Client: The target is the AraC-type arabinose-binding/dimerisation domain-containing protein from Bacteria. Two sequences, each numbered sequentially from its first residue.
Target: MQTASIFQNVTFQDKKPKMDLLLETNGSKEYRLAFAEGQYLKEHTTAASIIVEIVEGNIDFGVNGSKISLTKGMLVTLEPNVPHDLFAITQSIVRLSIHKKD
Starting nanobody binder: QVQLQESGGGLVQAGGSLRLSCAASGNPFSGYFMGWYRQAPGKEREFVAAIRGTGRIHYADSVKGRFTISRDNAKNTVYLQMNSLKPEDTAVYYCASLGNEYWGQGTQVTVSS

Predicted structure:
């Protein structure tokens, strides 16, 4: 049994959100992204299916030309290679689950 | 490469107004997510306002209702209209292209009481 805390040892950095690996299983990698207010993770893709969860705060989430405000407790799934970006409207903590290929 | 030049900073009395400009060069401006950040002496840099290429705008709570961000794509320029200025607004103000991580040199704004 592995455990991690999404809230322990949270640190922020000046320009980019801080990405930390919390847990890794045979099936997935679980990351925490810590955004200071106004930080932006520019448009990118991931070669795997992902789940994005807003653990705390408010994220302006961009996908398919749309922008959606996501708040605490909201989850989004993306298929591989779907372009997306994230802007922190407020200080935010985001969990990113990256699924491993079968 | 994008180059960013801020202007319009200066000394102003509390309650006054200033308009900051940020001129972008080097690449097309219209698609860029642009923002203003500020840093007071001895403090961490903080978010002020941002505007997406589509016109979607975000403000820090501390400036809502007092500051207005806008853009003029024909001039490749982003503006920050600062009204009802307070001494706590004193800082170096930076313009940034958030998608490309480009930052201007900063312009000093000083608000006297």
């Amino acid at each position: 049994m592995q455990t991690a805390s999404i809230f322990q040892n949270v640190t922020f950095q000046d320009k980019k959100p801080k990405m930390d690996l919390l847990l890794e299983t045979n099936g997935s990698k679980e990351y925490r992204l810590a955004f200071a207010e106004g930080q932006y993770l520019k448009e990118h893709t991931t070669a795997a299916s992902i789940i994005v969860e807003i653990v705390e705060g408010n994220i302006d989430f961009g996908v398919n030309g749309s922008k959606i405000s996501l708040t605490k407790g909201m989850l989004v799934t993306l298929e591989p290679n779907v372009p997306h970006d994230l802007f922190a409207i407020t200080q935010s903590i985001v969990r990113l689950s990256i699924h491993k290929k079968d | 490469q994008v180059q960013l030049q801020e202007s319009g900073g200066g000394l102003v009395q509390a309650g006054g107004s200033l308009r900051l400009s940020c001129a972008a060069s080097g690449n097309p401006f219209s698609g860029y997510f642009m923002g203003w950040y500020r840093q007071a002496p001895g403090k961490e840099r903080e978010f002020v306002a941002a505007i997406r290429g589509t016109g979607r705008i975000h403000y820090a709570d501390s400036v809502k209702g007092r500051f207005t961000i806008s853009r003029d794509n024909a001039k490749n320029t982003v503006y920050l209209q600062m009204n009802s200025l307070k001494p706590e607004d004193t800082a170096v103000y930076y313009c940034a292209s958030l998608g490309n991580e480009y930052w201007g040199q900063g312009t000093q704004v000083t608000v006297s009481s």
All verdicts on binding here come from modelled structures, not from experiments.

Client: The first variant carries two mutations, R to V at position 56 in CDR2 and G to L at position 99 in CDR3. R56 lies against target D60 and K67 and forms a salt bridge with D60, while G99 only grazes target Y40 and K42. Is this variant predicted to bind the target more strongly?

Consultant: No, it is predicted to bind more weakly, so the starting design remains the running best. V56 finds no steady partner on the target, and L99 grazes the same two residues as before. Losing the charge pair with D60 may explain it, but the two mutations are not separated here.

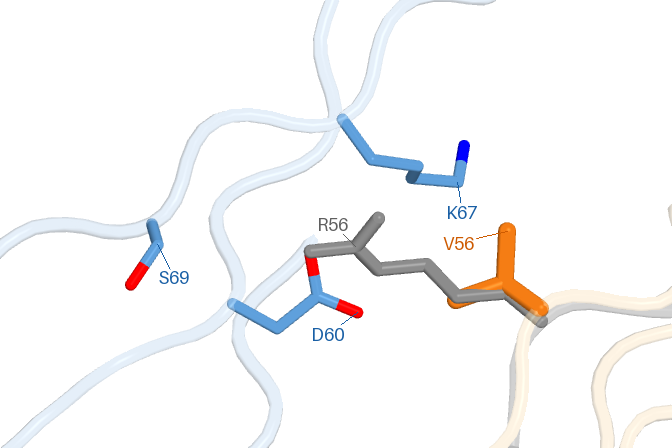
Close-up of R to V at position 56, with the old side chain gray, the new one orange and target residues D60, K67 and S69 blue. The close-ups each come from a single predicted structure, whose polar contacts are dashed; some don't hold up in repeat predictions, and the text doesn't count them.

Client: Next, F to K at position 33 in CDR1 together with L to I at position 98 in CDR3. Both old residues sit against target Y40 and F87. Does the pair reduce how well the binder holds onto the target?

Consultant: Yes, the predicted hold is greatly reduced, and the running best stays. The model finds no dependable placement for this variant, so there are no new contacts to read. A charged lysine probably suits an aromatic patch poorly, though the part played by I98 is unknown.

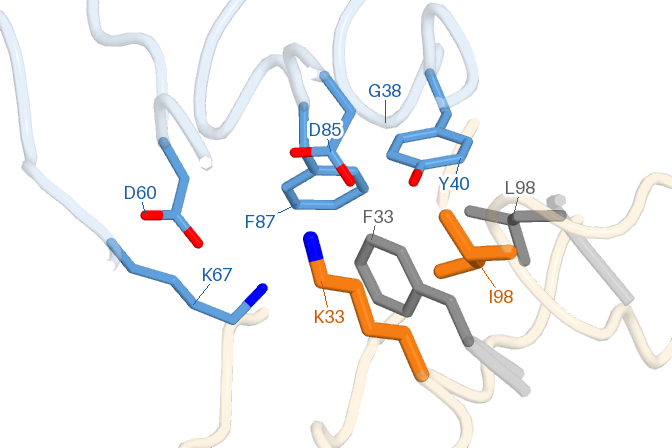
Close-up of F to K at position 33 and L to I at position 98, with target residues G38, Y40, D60, K67, D85 and F87.

Client: Now a single mutation, E to I at position 101 in CDR3. E101 lies on target K16 and forms a salt bridge with it. Does the mutation strengthen or weaken the complex?

Consultant: It weakens it, and by a large margin in the prediction. The running best is unchanged. The binder is no longer placed with any confidence. Isoleucine cannot offer the negative charge that pairs with K16, which is the likely reason.

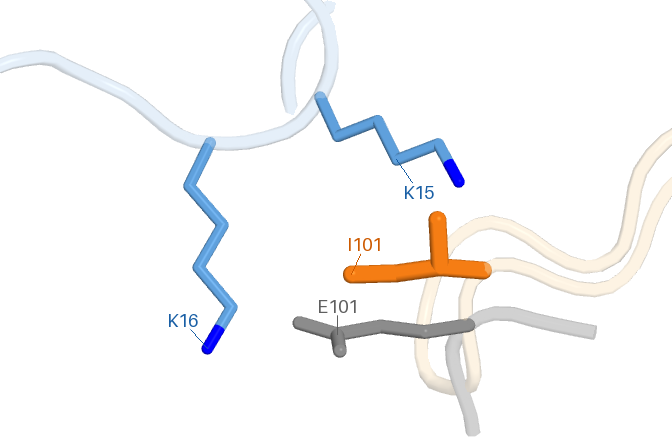
Close-up of E to I at position 101, with target residues K15 and K16.

Client: What happens to binding when the same residue, E101, goes from E to Q instead? Glutamine is close to glutamate in size and still polar, but it is neutral.

Consultant: Binding is again predicted to deteriorate badly, and the running best stands. No reliable pose emerges here either. As glutamine keeps the size and polarity, the missing charge is the natural suspect.

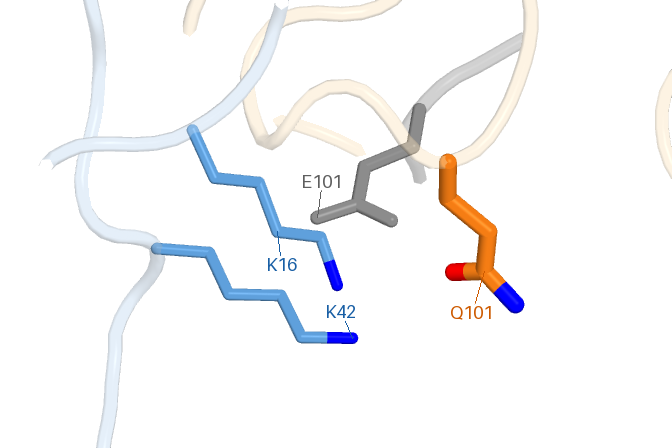
Close-up of E to Q at position 101, with target residues K16 and K42.

Client: Comment on G to P at position 99, on its own. This is the CDR3 glycine that only brushes target Y40 and K42.

Consultant: It strongly disfavours binding in the prediction, so the running best is kept. The complex loses its trusted arrangement. So little contact was at stake that the cause may lie in the loop itself: proline is rigid where glycine is flexible.

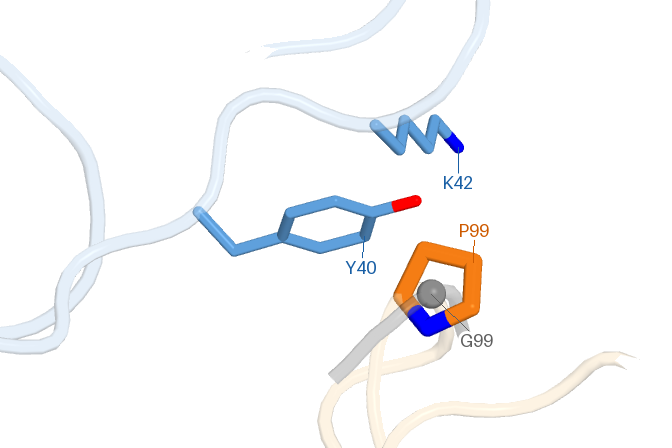
Close-up of G to P at position 99, with target residues Y40 and K42.

Client: The next variant joins A to L at position 50 in CDR2 with G to L at position 99. A50 rests on target F87, and G99 has only its slight touch on Y40 and K42. Does the variant lose affinity?

Consultant: Yes, a large loss of affinity is predicted, and the running best does not move. The model cannot settle on a pose. Leucine may be too bulky for the space beside F87, but with two mutations present that stays a guess.

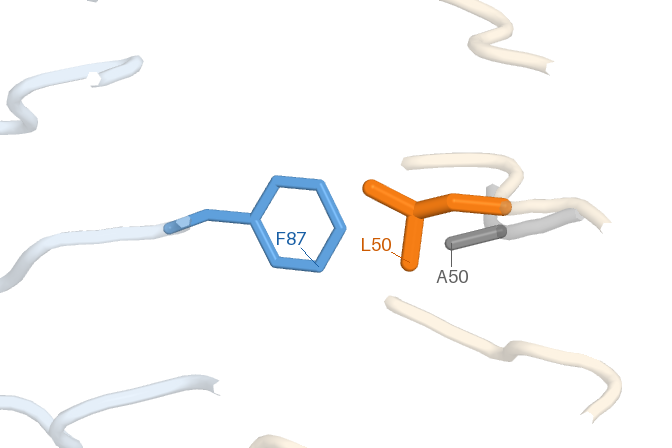
Close-up of A to L at position 50, with target residue F87.

Client: H to K at position 58, in CDR2. H58 hydrogen-bonds to target D60 and lies against D60, F87 and I89. Is this variant predicted to bind more strongly, given that lysine could pair with the acidic D60?

Consultant: No, it is predicted to bind far more weakly, and the running best remains. No credible pose is found. A positive charge near D60 is evidently not enough in the model, perhaps because lysine lacks a ring to set against F87 and I89.

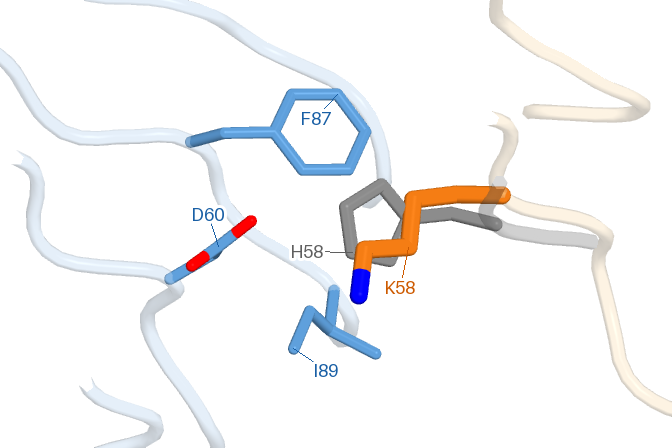
Close-up of H to K at position 58, with target residues D60, F87 and I89.

Client: Back to position 50, now A to I alone. The alanine touches target F87. Does this mutation reduce the hold on the target?

Consultant: Yes, the hold is predicted to be much reduced, so the running best is retained. Once more the modelled complex has no firm arrangement. With nothing else changed, the added bulk beside F87 is the likely problem.

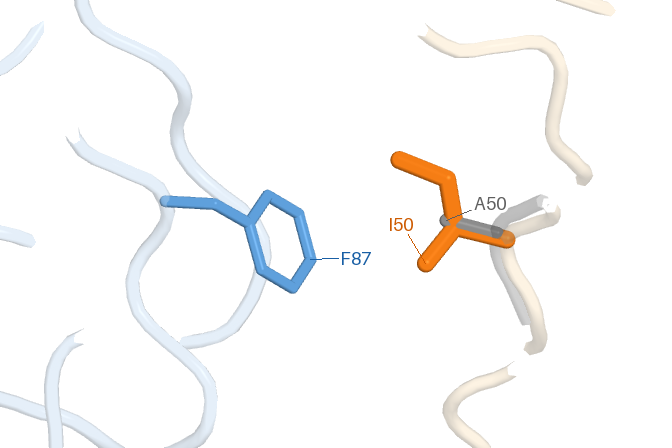
Close-up of A to I at position 50, with target residue F87.

Client: R to E at position 52 in CDR2 reverses a charge. R52 forms salt bridges with target D60 and D85 and lies on K67, whose like charge is close by. Does the mutation strengthen or weaken the complex?

Consultant: It does neither, according to the prediction, and the running best is not replaced. That is surprising: E52 now sits near the like charge of D60, A50 loses F87, R56 no longer rests on D60, and H58 loses its hydrogen bond there. The contacts do not explain why binding holds level.

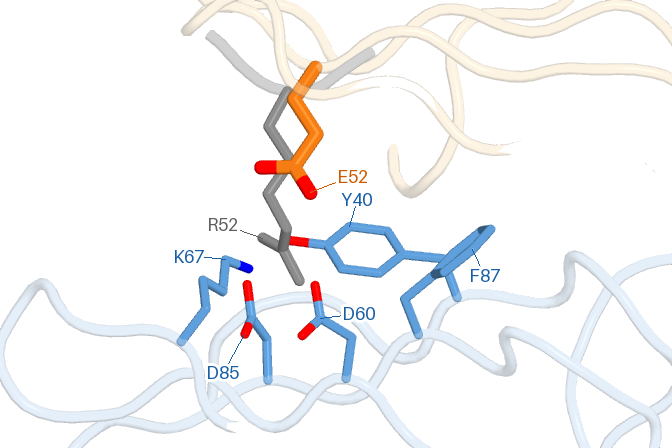
Close-up of R to E at position 52, with target residues Y40, D60, K67, D85 and F87.

Client: What happens to binding with R to I at position 56 and G to K at position 99? R56 has its salt bridge to target D60 and its contact with K67. G99 grazes Y40 and K42.

Consultant: Binding is predicted to improve, and this variant becomes the running best, with I56 and K99 carried forward. I56 lies along K67, K99 still only grazes Y40 and K42, R52 now rests on D60, and E101 reaches K42. Isoleucine's greasy side chain may suit the long carbon chain of K67, but the gain belongs to the pair.

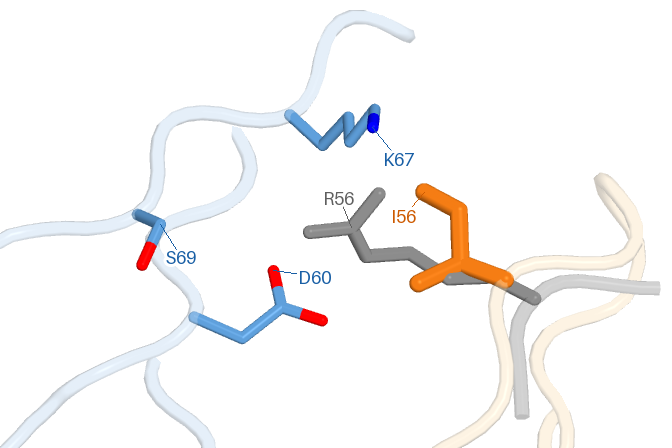
Close-up of R to I at position 56, with target residues D60, K67 and S69.

Client: From that new running best, comment on I to S at position 56 with H to A at position 58. I56 lies on target K67, while H58 bonds to D60 and covers F87 and I89.

Consultant: The pair strongly disfavours binding in the prediction, and the running best holds. No trustworthy pose remains. Both replacements are small and give up surface that could cover the target, which may be the reason, though neither can be blamed alone.

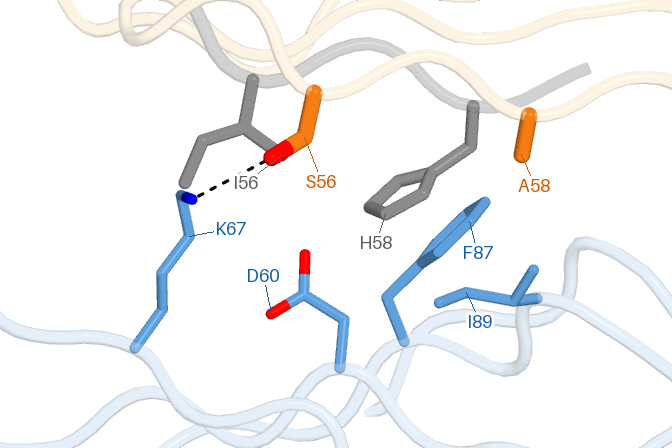
Close-up of H to A at position 58 and I to S at position 56, with target residues D60, K67, F87 and I89.

Client: Position 58 again, H to Y by itself. The histidine has its hydrogen bond to target D60 and its contacts with D60, F87 and I89. Does the variant lose affinity?

Consultant: No, it is predicted to gain affinity, and Y58 joins the running best. Y58 keeps every one of those contacts. Elsewhere W103 now lies on K15, while A50 loses F87 and R52 loses D60. Tyrosine's larger ring, still able to hydrogen-bond, probably fills this site better.

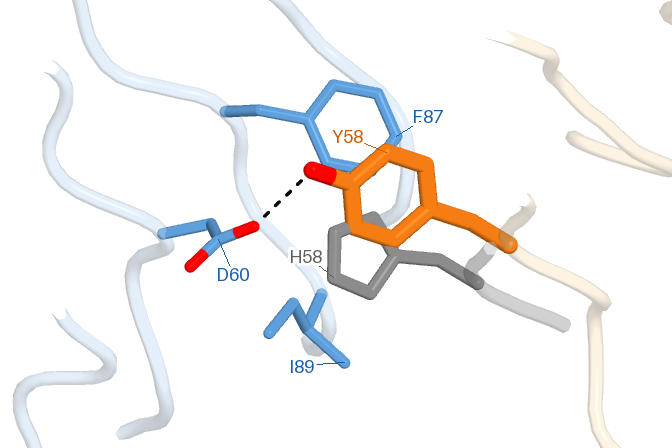
Close-up of H to Y at position 58, with target residues D60, F87 and I89.

Client: Is the Y to F variant at position 58 predicted to bind more strongly? It keeps the ring but removes the hydroxyl, and Y58 hydrogen-bonds to target D60.

Consultant: No, it is predicted to bind more weakly, so Y58 stays in the running best. F58 still covers D60, F87 and I89, but the hydrogen bond is gone. A50 and L98 gain contact with F87, and R52 pairs with D60, yet these do not make up for it. The lost hydroxyl is the likely cause.

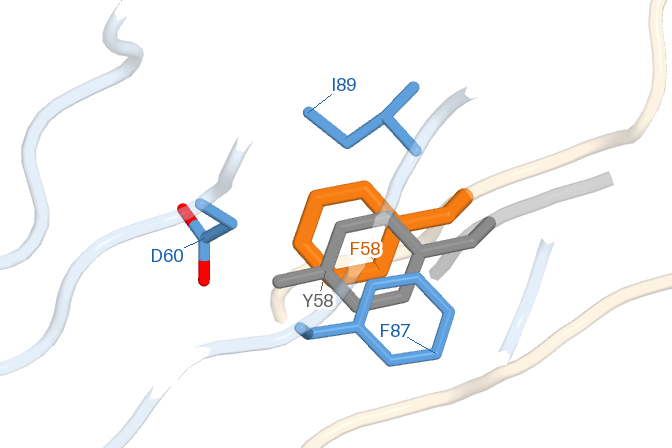
Close-up of Y to F at position 58, with target residues D60, F87 and I89.

Client: K to T at position 99 swaps a charged side chain for a small polar one. K99 barely meets target Y40 and K42. Does the mutation reduce the hold on the target?

Consultant: No, the hold is predicted to become firmer, and T99 enters the running best. T99 touches the target as lightly as K99 did, while L98 now lies on F87. Removing a positive charge close to K42 may ease some repulsion.

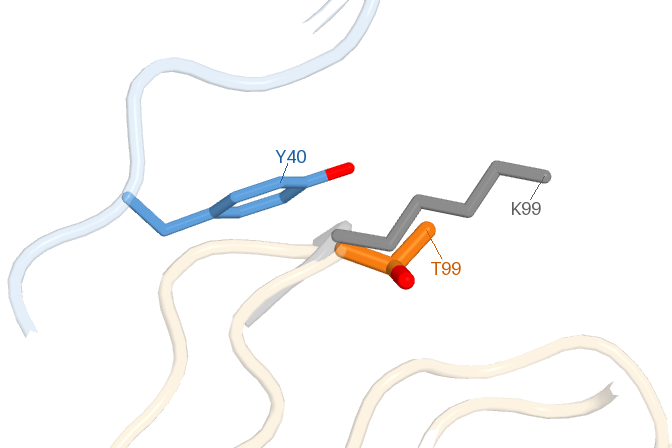
Close-up of K to T at position 99, with target residue Y40.

Client: Now F to V at position 33, alone. F33 sits against target Y40 and F87. Does this strengthen or weaken the complex?

Consultant: Neither; the prediction is about level, and F33 stays in the running best. V33 keeps Y40 but not F87. L98 also loses F87, while A50 gains it. Valine is smaller but still greasy, which may be why the patch tolerates it.

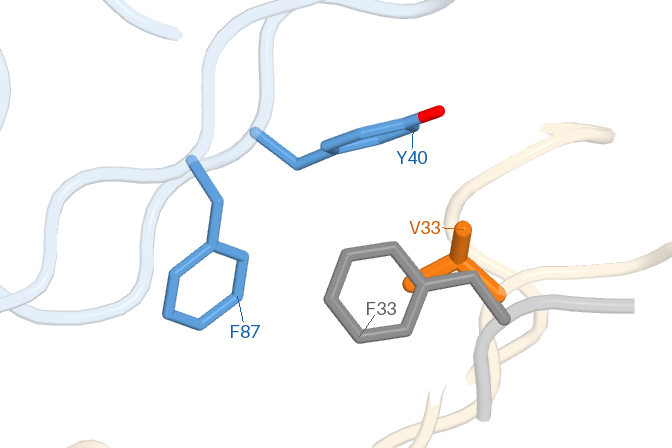
Close-up of F to V at position 33, with target residues Y40 and F87.

Client: What happens to binding with F to Y at position 33 and T to A at position 99? F33 covers target Y40 and F87, and T99 grazes Y40 and K42.

Consultant: Binding is predicted to deteriorate badly, and the running best is unchanged. On paper the contacts look richer: Y33 keeps both aromatic partners and adds a hydrogen bond to D60, A99 grazes as before, and A50 touches F87. They do not explain the drop, and the pair leaves its source open.

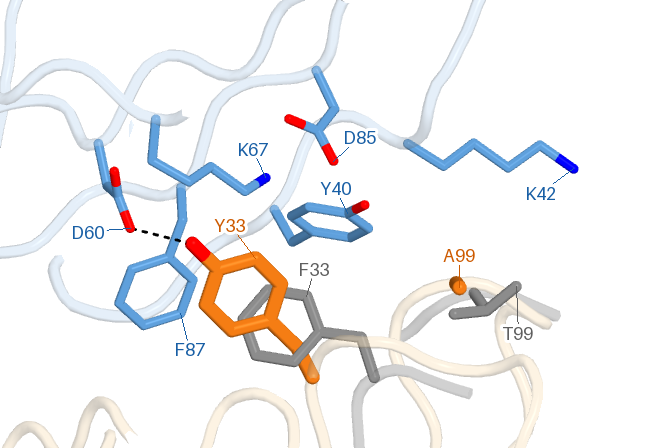
Close-up of F to Y at position 33 and T to A at position 99, with target residues Y40, K42, D60, K67, D85 and F87.

Client: Comment on F to G at position 33, which removes the side chain that covers target Y40 and F87.

Consultant: It strongly disfavours binding in the prediction, so F33 is kept. G33 has no steady contact. Y32 moves onto Y40 and K42 and A50 onto F87, but Y37 no longer rests on G38 and E101 no longer rests on K16. Glycine leaves the greasy patch without a side chain to cover it, a probable reason.

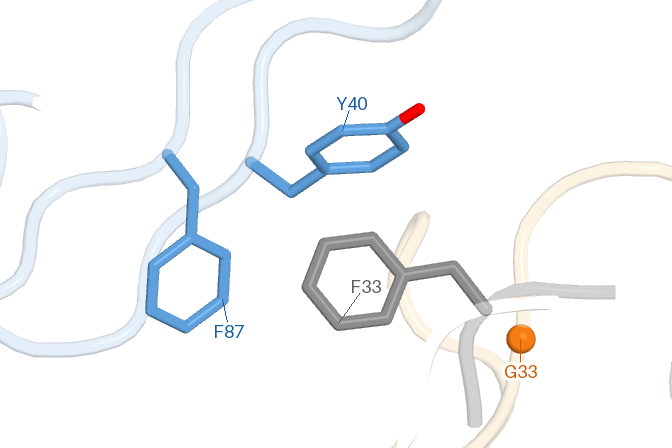
Close-up of F to G at position 33, with target residues Y40 and F87.

Client: The next variant has F to P at position 33 and E to D at position 101. F33 covers target Y40 and F87. E101 in the running best touches and forms salt bridges with both K16 and K42. Does the variant lose affinity?

Consultant: Yes, a large loss is predicted, and the running best stands. P33 keeps only Y40, and D101 merely brushes K42, with both salt bridges gone. A50 gains F87 and T99 gains Y40, while Y37 loses its contact with G38. Aspartate keeps the charge but is shorter, so it may fall short of the lysines; proline's share cannot be separated.

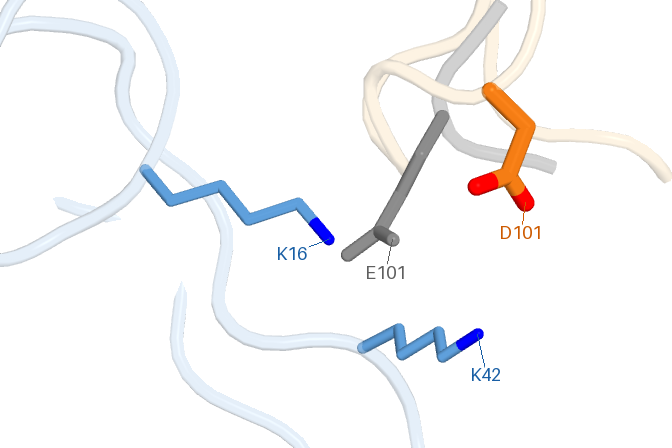
Close-up of E to D at position 101, with target residues K16 and K42.

Client: Is F to Y at position 33, without any other mutation, predicted to bind more strongly? F33 has its usual place on target Y40 and F87.

Consultant: No, it is predicted to bind far more weakly, and the running best is kept. Y33 still covers Y40 and F87, and A50 adds F87, so the contacts do not account for the fall. The added hydroxyl may be unwelcome in a greasy patch, but that is only an inference.

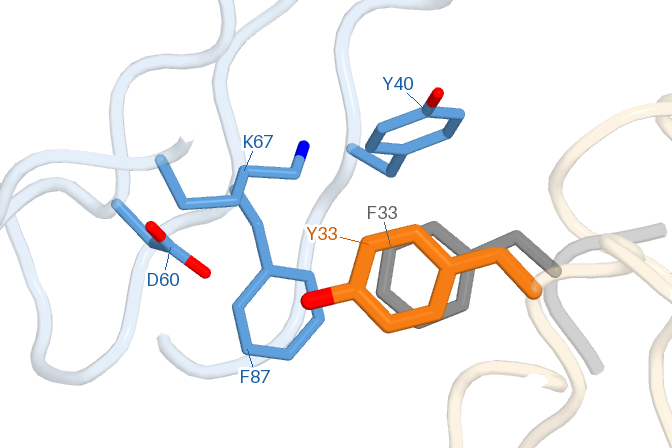
Close-up of F to Y at position 33, with target residues Y40, D60, K67 and F87.

Client: Which design is the overall best?

Consultant: It is the starting nanobody with I56, Y58 and T99, predicted to bind far better than the start.
Final sequence: QVQLQESGGGLVQAGGSLRLSCAASGNPFSGYFMGWYRQAPGKEREFVAAIRGTGIIYYADSVKGRFTISRDNAKNTVYLQMNSLKPEDTAVYYCASLTNEYWGQGTQVTVSS

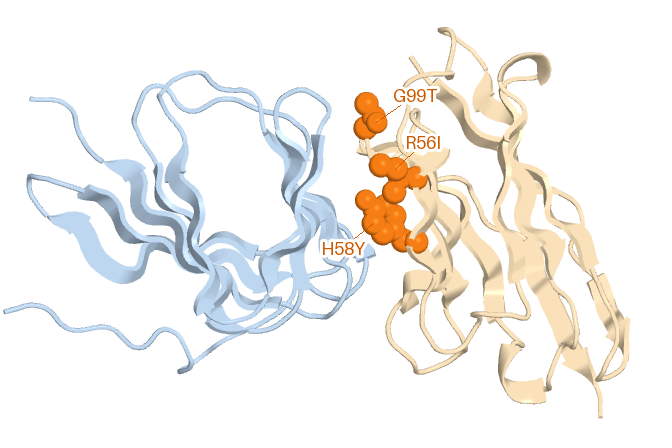
The whole final complex, with the target pale blue, the binder pale orange and the side chains that differ from the start shown as orange spheres.

Client: What, then, does this target want from a binder?

Consultant: The predictions favor a greasy centre ringed by well-placed polar and charged groups. At position 33, phenylalanine covers target Y40 and F87; valine is about as good, while glycine and tyrosine are much worse. L98 shares that patch, but was changed only alongside F33, so its own needs are untested. Position 50 favors small alanine, since isoleucine alone is costly.

Position 58 favors tyrosine, which combines a ring over F87 and I89 with a hydrogen bond to D60. Phenylalanine lacks the bond, and lysine lacks the ring. Position 101 favors glutamate, which pairs with K16 and K42. Neutral replacements fail there, and shorter aspartate did poorly in a pair.

Position 99 favors threonine over lysine, and proline is best avoided. Isoleucine at 56 came in with a helpful pair, but it has no steady contact in the final model, so its own value is uncertain. Position 52 tolerates even a reversed charge, although R52 pairs with D85 in the final model.

The framework also contributes: Y37 hydrogen-bonds to the backbone of G38, F47 covers E37, G38 and F87, R45 pairs with D14, and W103 lies on K15. None of these was varied, so keeping them is the cautious choice.